Q: A glutamate on a helix of the target, a BolA family transcriptional regulator from Halobacteria (possibly one domain of it), meets three side chains from the heavy chain of an antibody Fv. These are the starting sequences.

Target: MESQEVSERIESEMPDADVEVVEEDHEDERSDGAHFGVVVVSDGFEGMSRVDRHRAVYDALGEAMGGEIHAVEIRARTHDEAEG

Fv: VH: QVQLTESGPGLVAPSQSLSITCTVSGFSLTSAGVHWVRQPPGKGLEWLVVIQLSGNTTYNSALKSRLSISKDNSKSQVFLKMNSLQTDDTAMYYCARLGGKSYWGQGTTLTVSS VL: DIELTQSPATLSVTPGDSVSLSCRASQSVNNSLHWYQQKSHESPRLLIKYASTLVSGIPSRFSGSGSGTDFTLSINSVETEDFGMYFCQQMYRWPLTFGGGTKLEIK

Predicted starting complex, target first:
Amino acid sequence: MESQEVSERIESEMPDADVEVVEEDHEDERSDGAHFGVVVVSDGFEGMSRVDRHRAVYDALGEAMGGEIHAVEIRARTHDEAEG
Amino acid sequence: QVQLTESGPGLVAPSQSLSITCTVSGFSLTSAGVHWVRQPPGKGLEWLVVIQLSGNTTYNSALKSRLSISKDNSKSQVFLKMNSLQTDDTAMYYCARLGGKSYWGQGTTLTVSS
Amino acid sequence: DIELTQSPATLSVTPGDSVSLSCRASQSVNNSLHWYQQKSHESPRLLIKYASTLVSGIPSRFSGSGSGTDFTLSINSVETEDFGMYFCQQMYRWPLTFGGGTKLEIK
């Protein structure tokens, strides 16, 4: 799964989110999945805990988690948090 | 200061194509998506398309066959094309950032008339 | 597509009155419902984001409430600069959609 496809999955489920994805392979194994860093900026996160924000992003990735996506590091922020 | 500015042809004949440019400043096209929204005279707002910071696009399915969107990140420009114009495409066309941060251009009027 | 139905279509009031504008969604949009004001010959201006959060710089006489399918924009003590069009907009699912608008006009 490519990073653009990861961003597309999140963008499809979260129209109000700005999504940046970086694919990181620390070792090229013939594994079942890839490792991604994901930054999601959305003011829909206002008032949400870090755990709830991460859950929202995981839910947007859906079935791809644990299959095509092996691991993801999520940073979920509001616009104010991302600017400052 | 975030700004978006539309520029377009103003008047176009039926069956021709529209090209509108949105020039942005105060933010990078790699940090936010840009939407196009139109408003016919005296009517409501119709969302057309988005180009995301990633380059991914989502189109209003009713218009997808006639629309295309692209951007040039280095020039801070977003481009909208619409083919096969008809008189009911007459509207104000806006480019905008939407969501928790909302910024709209002034809009550019398109009139489709013989 | 998620349809947004605004009511009433027109609301005629005297400055100083308090008013409420309704927006109903054809299916749940959770709290992803935004309110815009549009004055004649101007671009839309965001007033309320995520159903109830007042945007910085918007007067506190504006407030929003609701979730799911039923949403309300309230204006406490309407001022003369408040007359114009008001639109709701959902950002829960593609395509993004706007309500048909409520015109707030002087009585």

How should I read what follows?

A: All structures and binding effects come from computation, with no experiment behind them. Numbering is sequential along each chain. Antibody residues are marked heavy or light, and unmarked ones, like that glutamate, E11, are the target's. Each variant is compared with the parent sequence, the best so far.

Q: What do heavy A32→M in CDR-H1 and heavy L53→I in CDR-H2 do?

A: Together they are predicted to weaken binding. Heavy L53 lies against strand residues D18 and V19, while isoleucine keeps only D18. The methionine, like the alanine, just grazes D18. Heavy N56 also loses bonds to Q4 and S7, which new contacts elsewhere apparently do not offset.

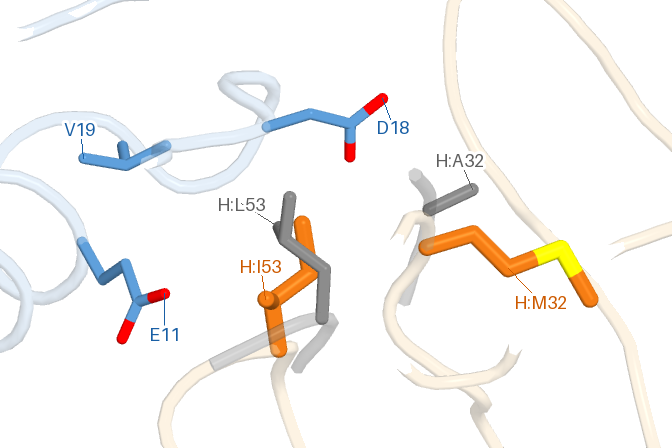
Heavy L53→I and A32→M near E11, D18 and V19, with old side chains gray, new ones orange and target residues blue. Here and below, any dashes link polar atoms that lie close in one sampled model; the discussion ignores those that don't recur across predictions.

Q: And heavy G100→A, in CDR-H3?

A: This variant is expected to be a weaker binder. The added methyl presses on D43, which glycine only brushes, while heavy L53 and N56 lose contacts. Even a small side chain here may disturb the fit.

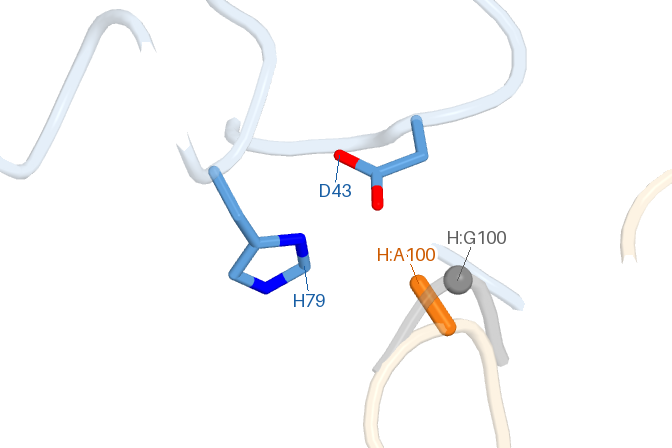
Heavy G100→A beside D43 and H79.

Q: What about heavy L53→A?

A: It is predicted to strengthen binding and enters the parent sequence. Alanine gives up leucine's packing on D18 and V19, but the backbone of heavy S54 gains hydrogen bonds to Q4 and E11. Heavy N56 trades Q4 and S7 for S12. The smaller residue may let the loop settle differently against the helix.

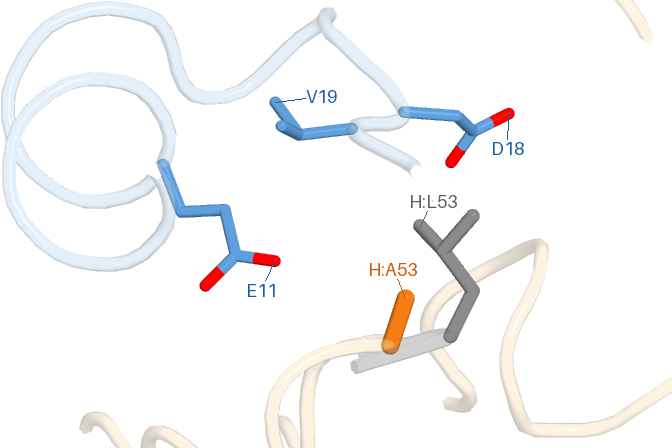
Heavy L53→A with E11, D18 and V19.

Q: Next, heavy K101→R in CDR-H3 with light Y50→M in CDR-L2?

A: A stronger binder is expected, and both changes carry forward. The local contacts do not explain why. Arginine loses lysine's salt bridge to E83 and contact with H79, and methionine keeps D43 but drops tyrosine's contacts with D16 and G44. A new salt bridge from heavy R97 to D18 may help, though neither change can be credited alone.

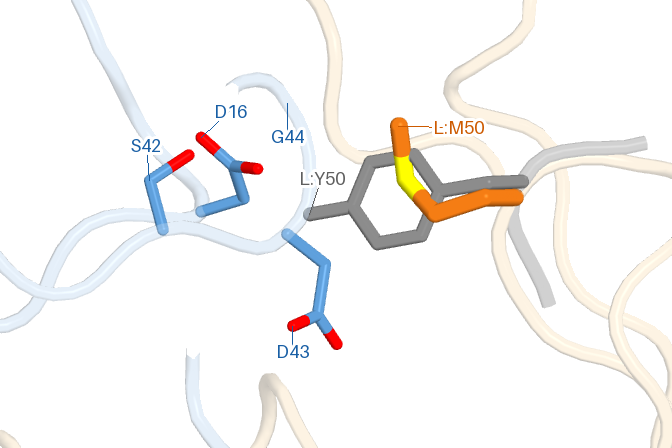
Light Y50→M among D16, S42, D43 and G44.

Q: How do heavy N56→A in CDR-H2 and light Y92→F in CDR-L3 fare?

A: Predicted binding is about the same, so the parent sequence stays. Alanine rests against E8 as asparagine does, and either ring only skims P15. The removed polar groups seem dispensable in this setting.

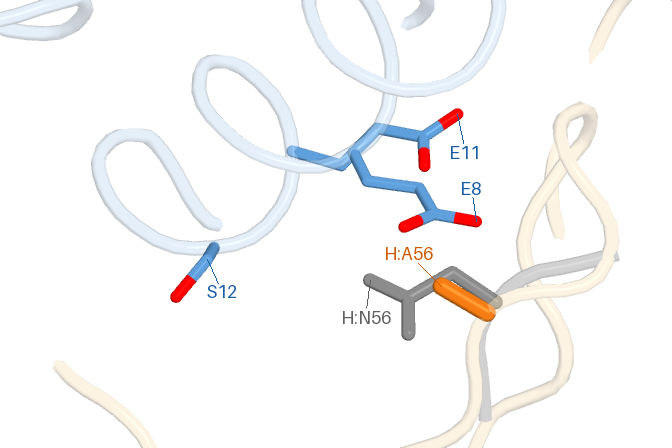
Heavy N56→A near E8, E11 and S12.

Q: What of heavy T30→I in CDR-H1 with heavy S54→N in CDR-H2?

A: They are predicted to weaken binding greatly. In the parent sequence, heavy T30 lightly meets V19 and E20, while heavy S54 hydrogen-bonds to Q4 and E11. The variant cannot be placed reliably on the target, so its contacts offer no explanation.

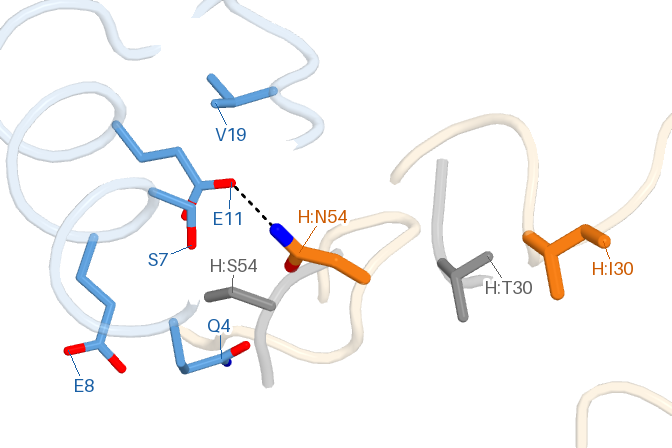
Heavy S54→N and T30→I with Q4, S7, E8, E11 and V19.

Q: Suppose light W94→F, in CDR-L3?

A: Expect a weaker binder. Both rings cover S12 and P15, but tryptophan also hydrogen-bonds to the backbone of E11 and S12. Phenylalanine has no ring NH to donate, which probably accounts for the loss.

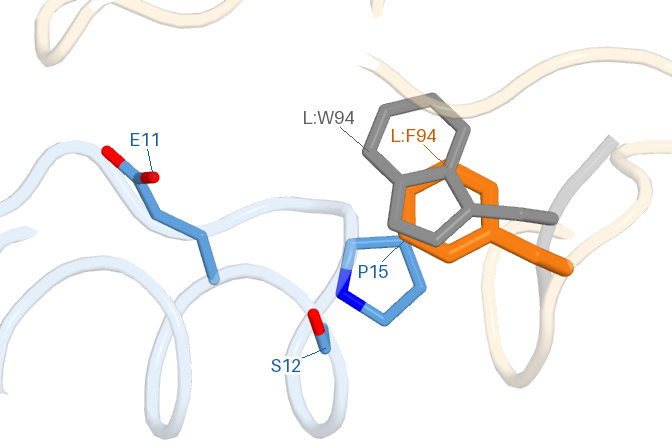
Light W94→F against E11, S12 and P15.

Q: And heavy G100→S with light M50→Y?

A: This pair is expected to make a much weaker binder. Serine leans on D43 and loses glycine's backbone hydrogen bond to H79. Tyrosine recovers its bonds to D16 and G44, yet the antibody shifts on the target. More local contacts need not mean a better overall fit.

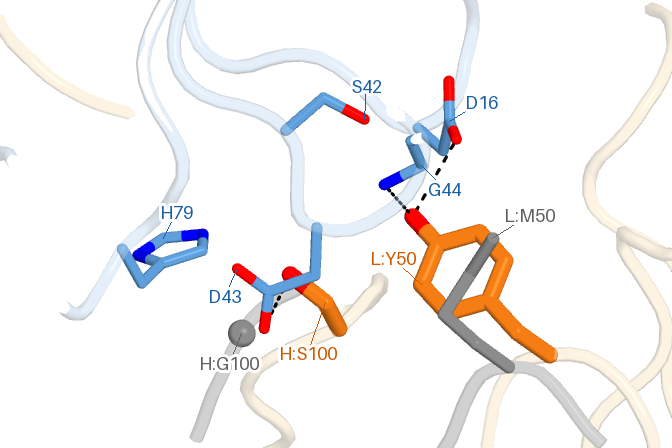
Light M50→Y and heavy G100→S around D16, D43, G44 and H79.

Q: What does heavy G100→A do in the current parent sequence?

A: Here it is predicted to weaken binding sharply. Alanine contacts D43 and H79, but the backbone bond to H79 disappears, as do the heavy R97 salt bridge to D18 and the heavy S31 bond to E20. The loop may need glycine's compactness or flexibility.

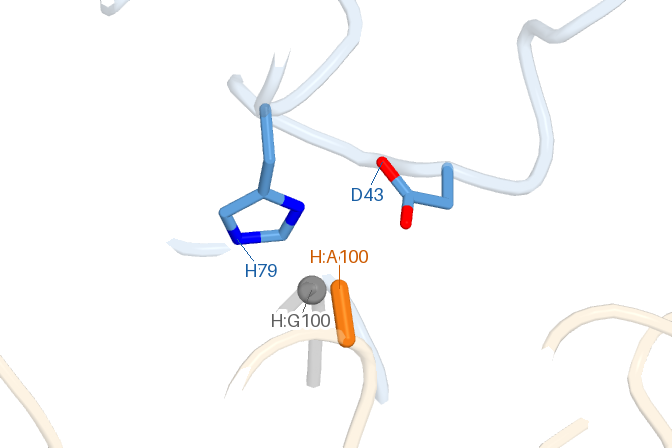
Heavy G100→A next to D43 and H79.

Q: How about heavy S31→Q in CDR-H1 and heavy Q52→R in CDR-H2?

A: No real difference in binding is predicted, and neither is kept. Arginine retains glutamine's contact with E11 and adds hydrogen bonds to the backbone of P15 and A17. However, heavy Q31 lacks serine's bond to E20, and the D18 salt bridge goes. Gains and losses may cancel.

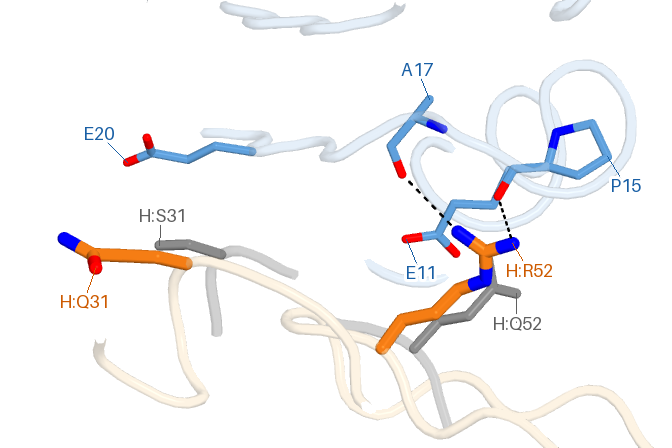
Heavy Q52→R and S31→Q with E11, P15, A17 and E20.

Q: What follows from heavy S54→N with heavy R97→Y in CDR-H3?

A: The result is expected to be a weaker binder. Asparagine bonds to S7 and E11 but loses the backbone bonds serine makes to Q4 and E11. Tyrosine replaces the D18 salt bridge with a neutral hydrogen bond. Either loss could matter.

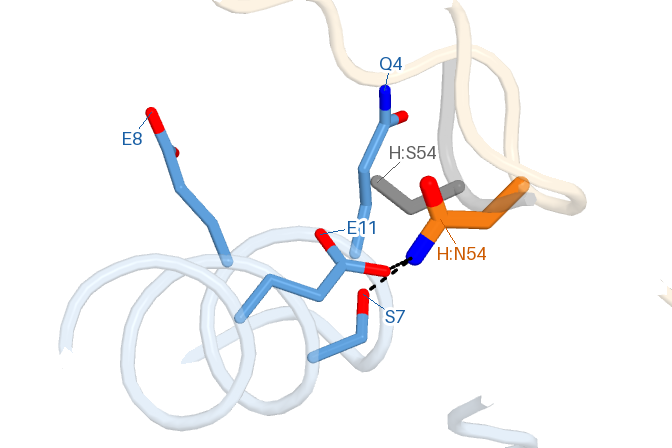
Heavy S54→N facing Q4, S7, E8 and E11.

Q: And heavy Q52→K with light M50→Y?

A: That combination is predicted to weaken binding. Lysine keeps E11 and reaches the backbone of P15 and A17, and tyrosine regains D16 and G44. But the antibody shifts, as in the previous variant that restores this tyrosine, and heavy S54 loses its backbone bonds. The bulky ring is a suspect, though it is never changed alone.

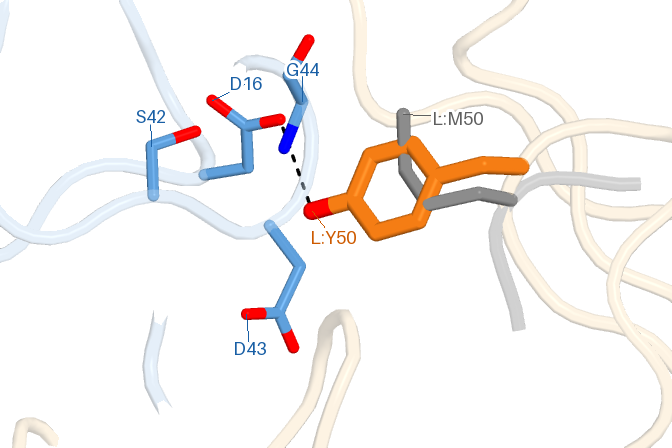
Light M50→Y alongside D16, S42, D43 and G44.

Q: What happens with heavy T30→A and light W94→L?

A: A far weaker binder is expected. Leucine holds only P15, giving up tryptophan's cover of S12 and its bonds to the target backbone. Alanine sheds just a faint contact with E20. Given the phenylalanine result, losing tryptophan is the likelier cause.

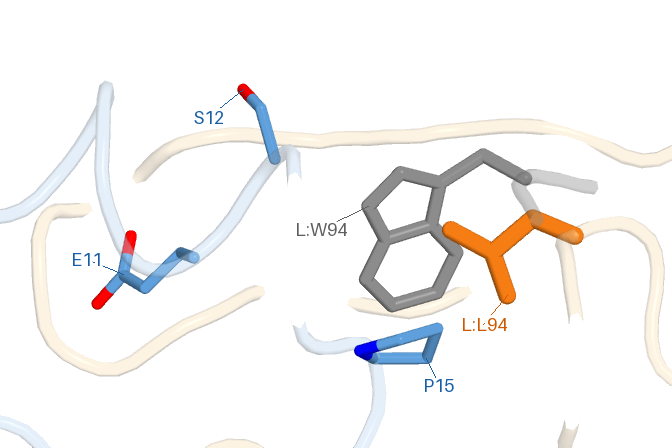
Light W94→L near E11, S12 and P15.

Q: Take heavy G33→L, in CDR-H1, with heavy R97→N.

A: These are predicted to weaken binding substantially. Asparagine, short and uncharged, loses the D18 salt bridge and finds no lasting partner. Leucine adds bulk where glycine skims D18, yet gains only a faint touch of A17. Heavy S31 and S54 lose hydrogen bonds too.

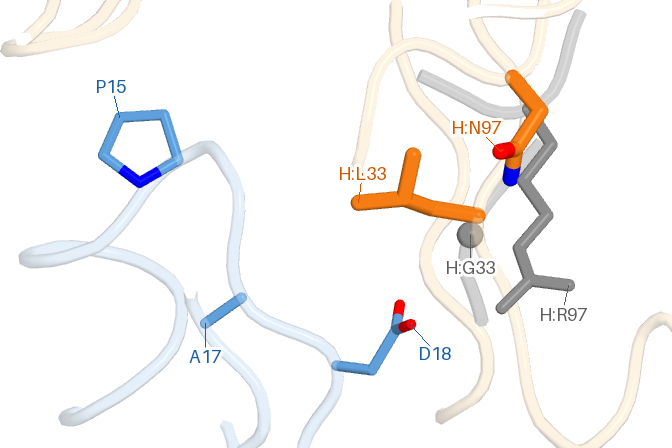
Heavy G33→L and R97→N by P15, A17 and D18.

Q: What about heavy T30→V with light R93→K in CDR-L3?

A: Binding is predicted to be essentially unchanged, and the parent sequence stands. Valine grazes V19 and E20 as the similarly shaped threonine does. Lysine keeps arginine's charge and slight contact with P15, though not E13. Both look like mild changes at the rim.

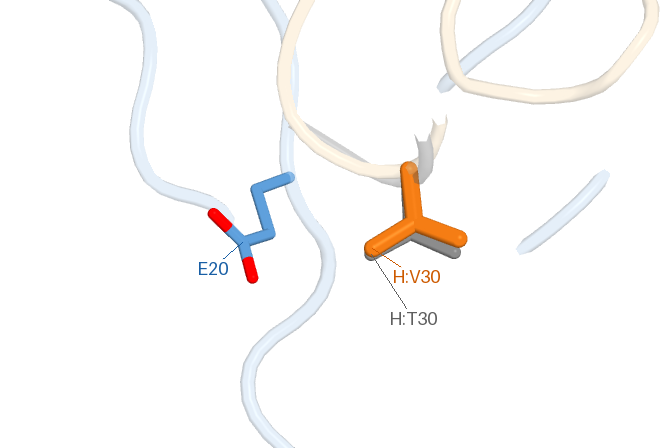
Heavy T30→V beside E20.

Q: And heavy Q52→K with heavy A53→L?

A: They are predicted to strengthen binding and become part of the parent sequence. Lysine lies along E11 and donates hydrogen bonds to the backbone of P15 and A17, which glutamine does not. Leucine restores packing on D18 and V19, and heavy N56 regains Q4, although the D18 salt bridge and the E20 bond are lost. Since alanine is favored earlier, the preference at heavy 53 may depend on the surrounding residues.

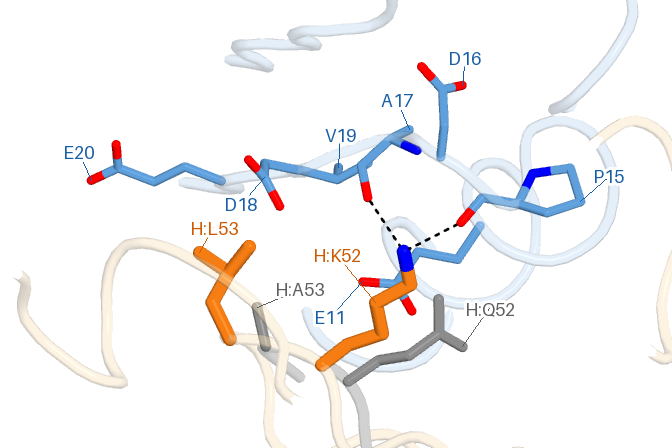
Heavy Q52→K and A53→L with E11, P15, A17, D18 and V19.

Q: How do heavy S31→I and heavy G100→A fare?

A: The variant is expected to be a weaker binder. Both keep only the faint contacts they inherit, isoleucine with D18 and alanine with D43 and H79. Heavy R101 gains a salt bridge to E83, but heavy L53 leaves V19. The outcome fits the earlier glycine replacements, though the two changes are not separated.

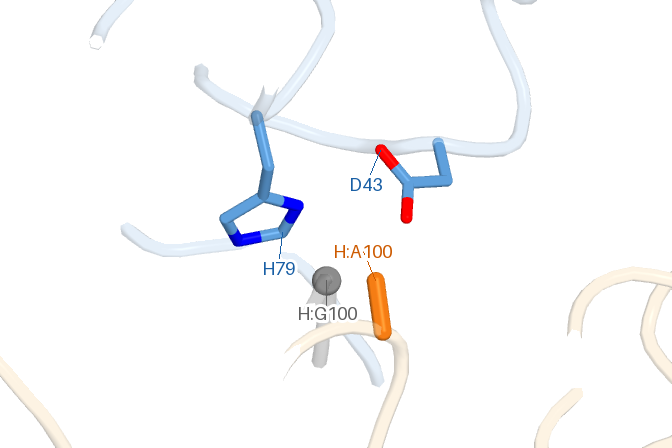
Heavy G100→A close to D43 and H79.

Q: Which design is best overall?

A: The one carrying heavy Q52→K, heavy K101→R and light Y50→M, with heavy L53 back in place. It is expected to be a much stronger binder than the start, and its interface is modelled with confidence.

Final Fv: VH: QVQLTESGPGLVAPSQSLSITCTVSGFSLTSAGVHWVRQPPGKGLEWLVVIKLSGNTTYNSALKSRLSISKDNSKSQVFLKMNSLQTDDTAMYYCARLGGRSYWGQGTTLTVSS VL: DIELTQSPATLSVTPGDSVSLSCRASQSVNNSLHWYQQKSHESPRLLIKMASTLVSGIPSRFSGSGSGTDFTLSINSVETEDFGMYFCQQMYRWPLTFGGGTKLEIK

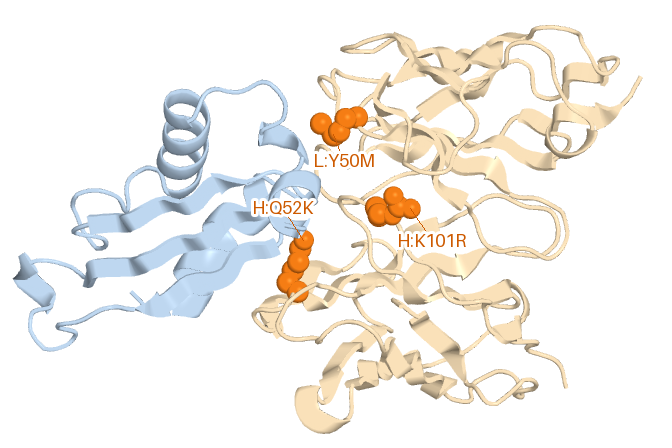
The final complex, with the target pale blue, the binder pale orange and side chains that differ from the start as orange spheres.

Q: So what does this target want from a binder?

A: The predictions favor hydrogen-bond donors and positive charge against this acidic surface. Heavy K52 reaches the backbone of P15 and A17, with heavy L53 beside it covering D18 and V19. Small, polar heavy S54 bonds to E11, and heavy N56 engages the same helix, though it appears replaceable in an earlier setting. Light W94 supplies both a broad ring over S12 and P15 and a donor to the E11 backbone. Light M91 covers P15 and D16, light M50 rests on D43, and framework residue light K49 pairs with D43 and D80.

The predictions argue most clearly against replacing light W94 or putting a side chain at heavy G100. On evidence from paired changes only, they also disfavor tyrosine at light 50, asparagine at heavy 54 and removing the charge of heavy R97.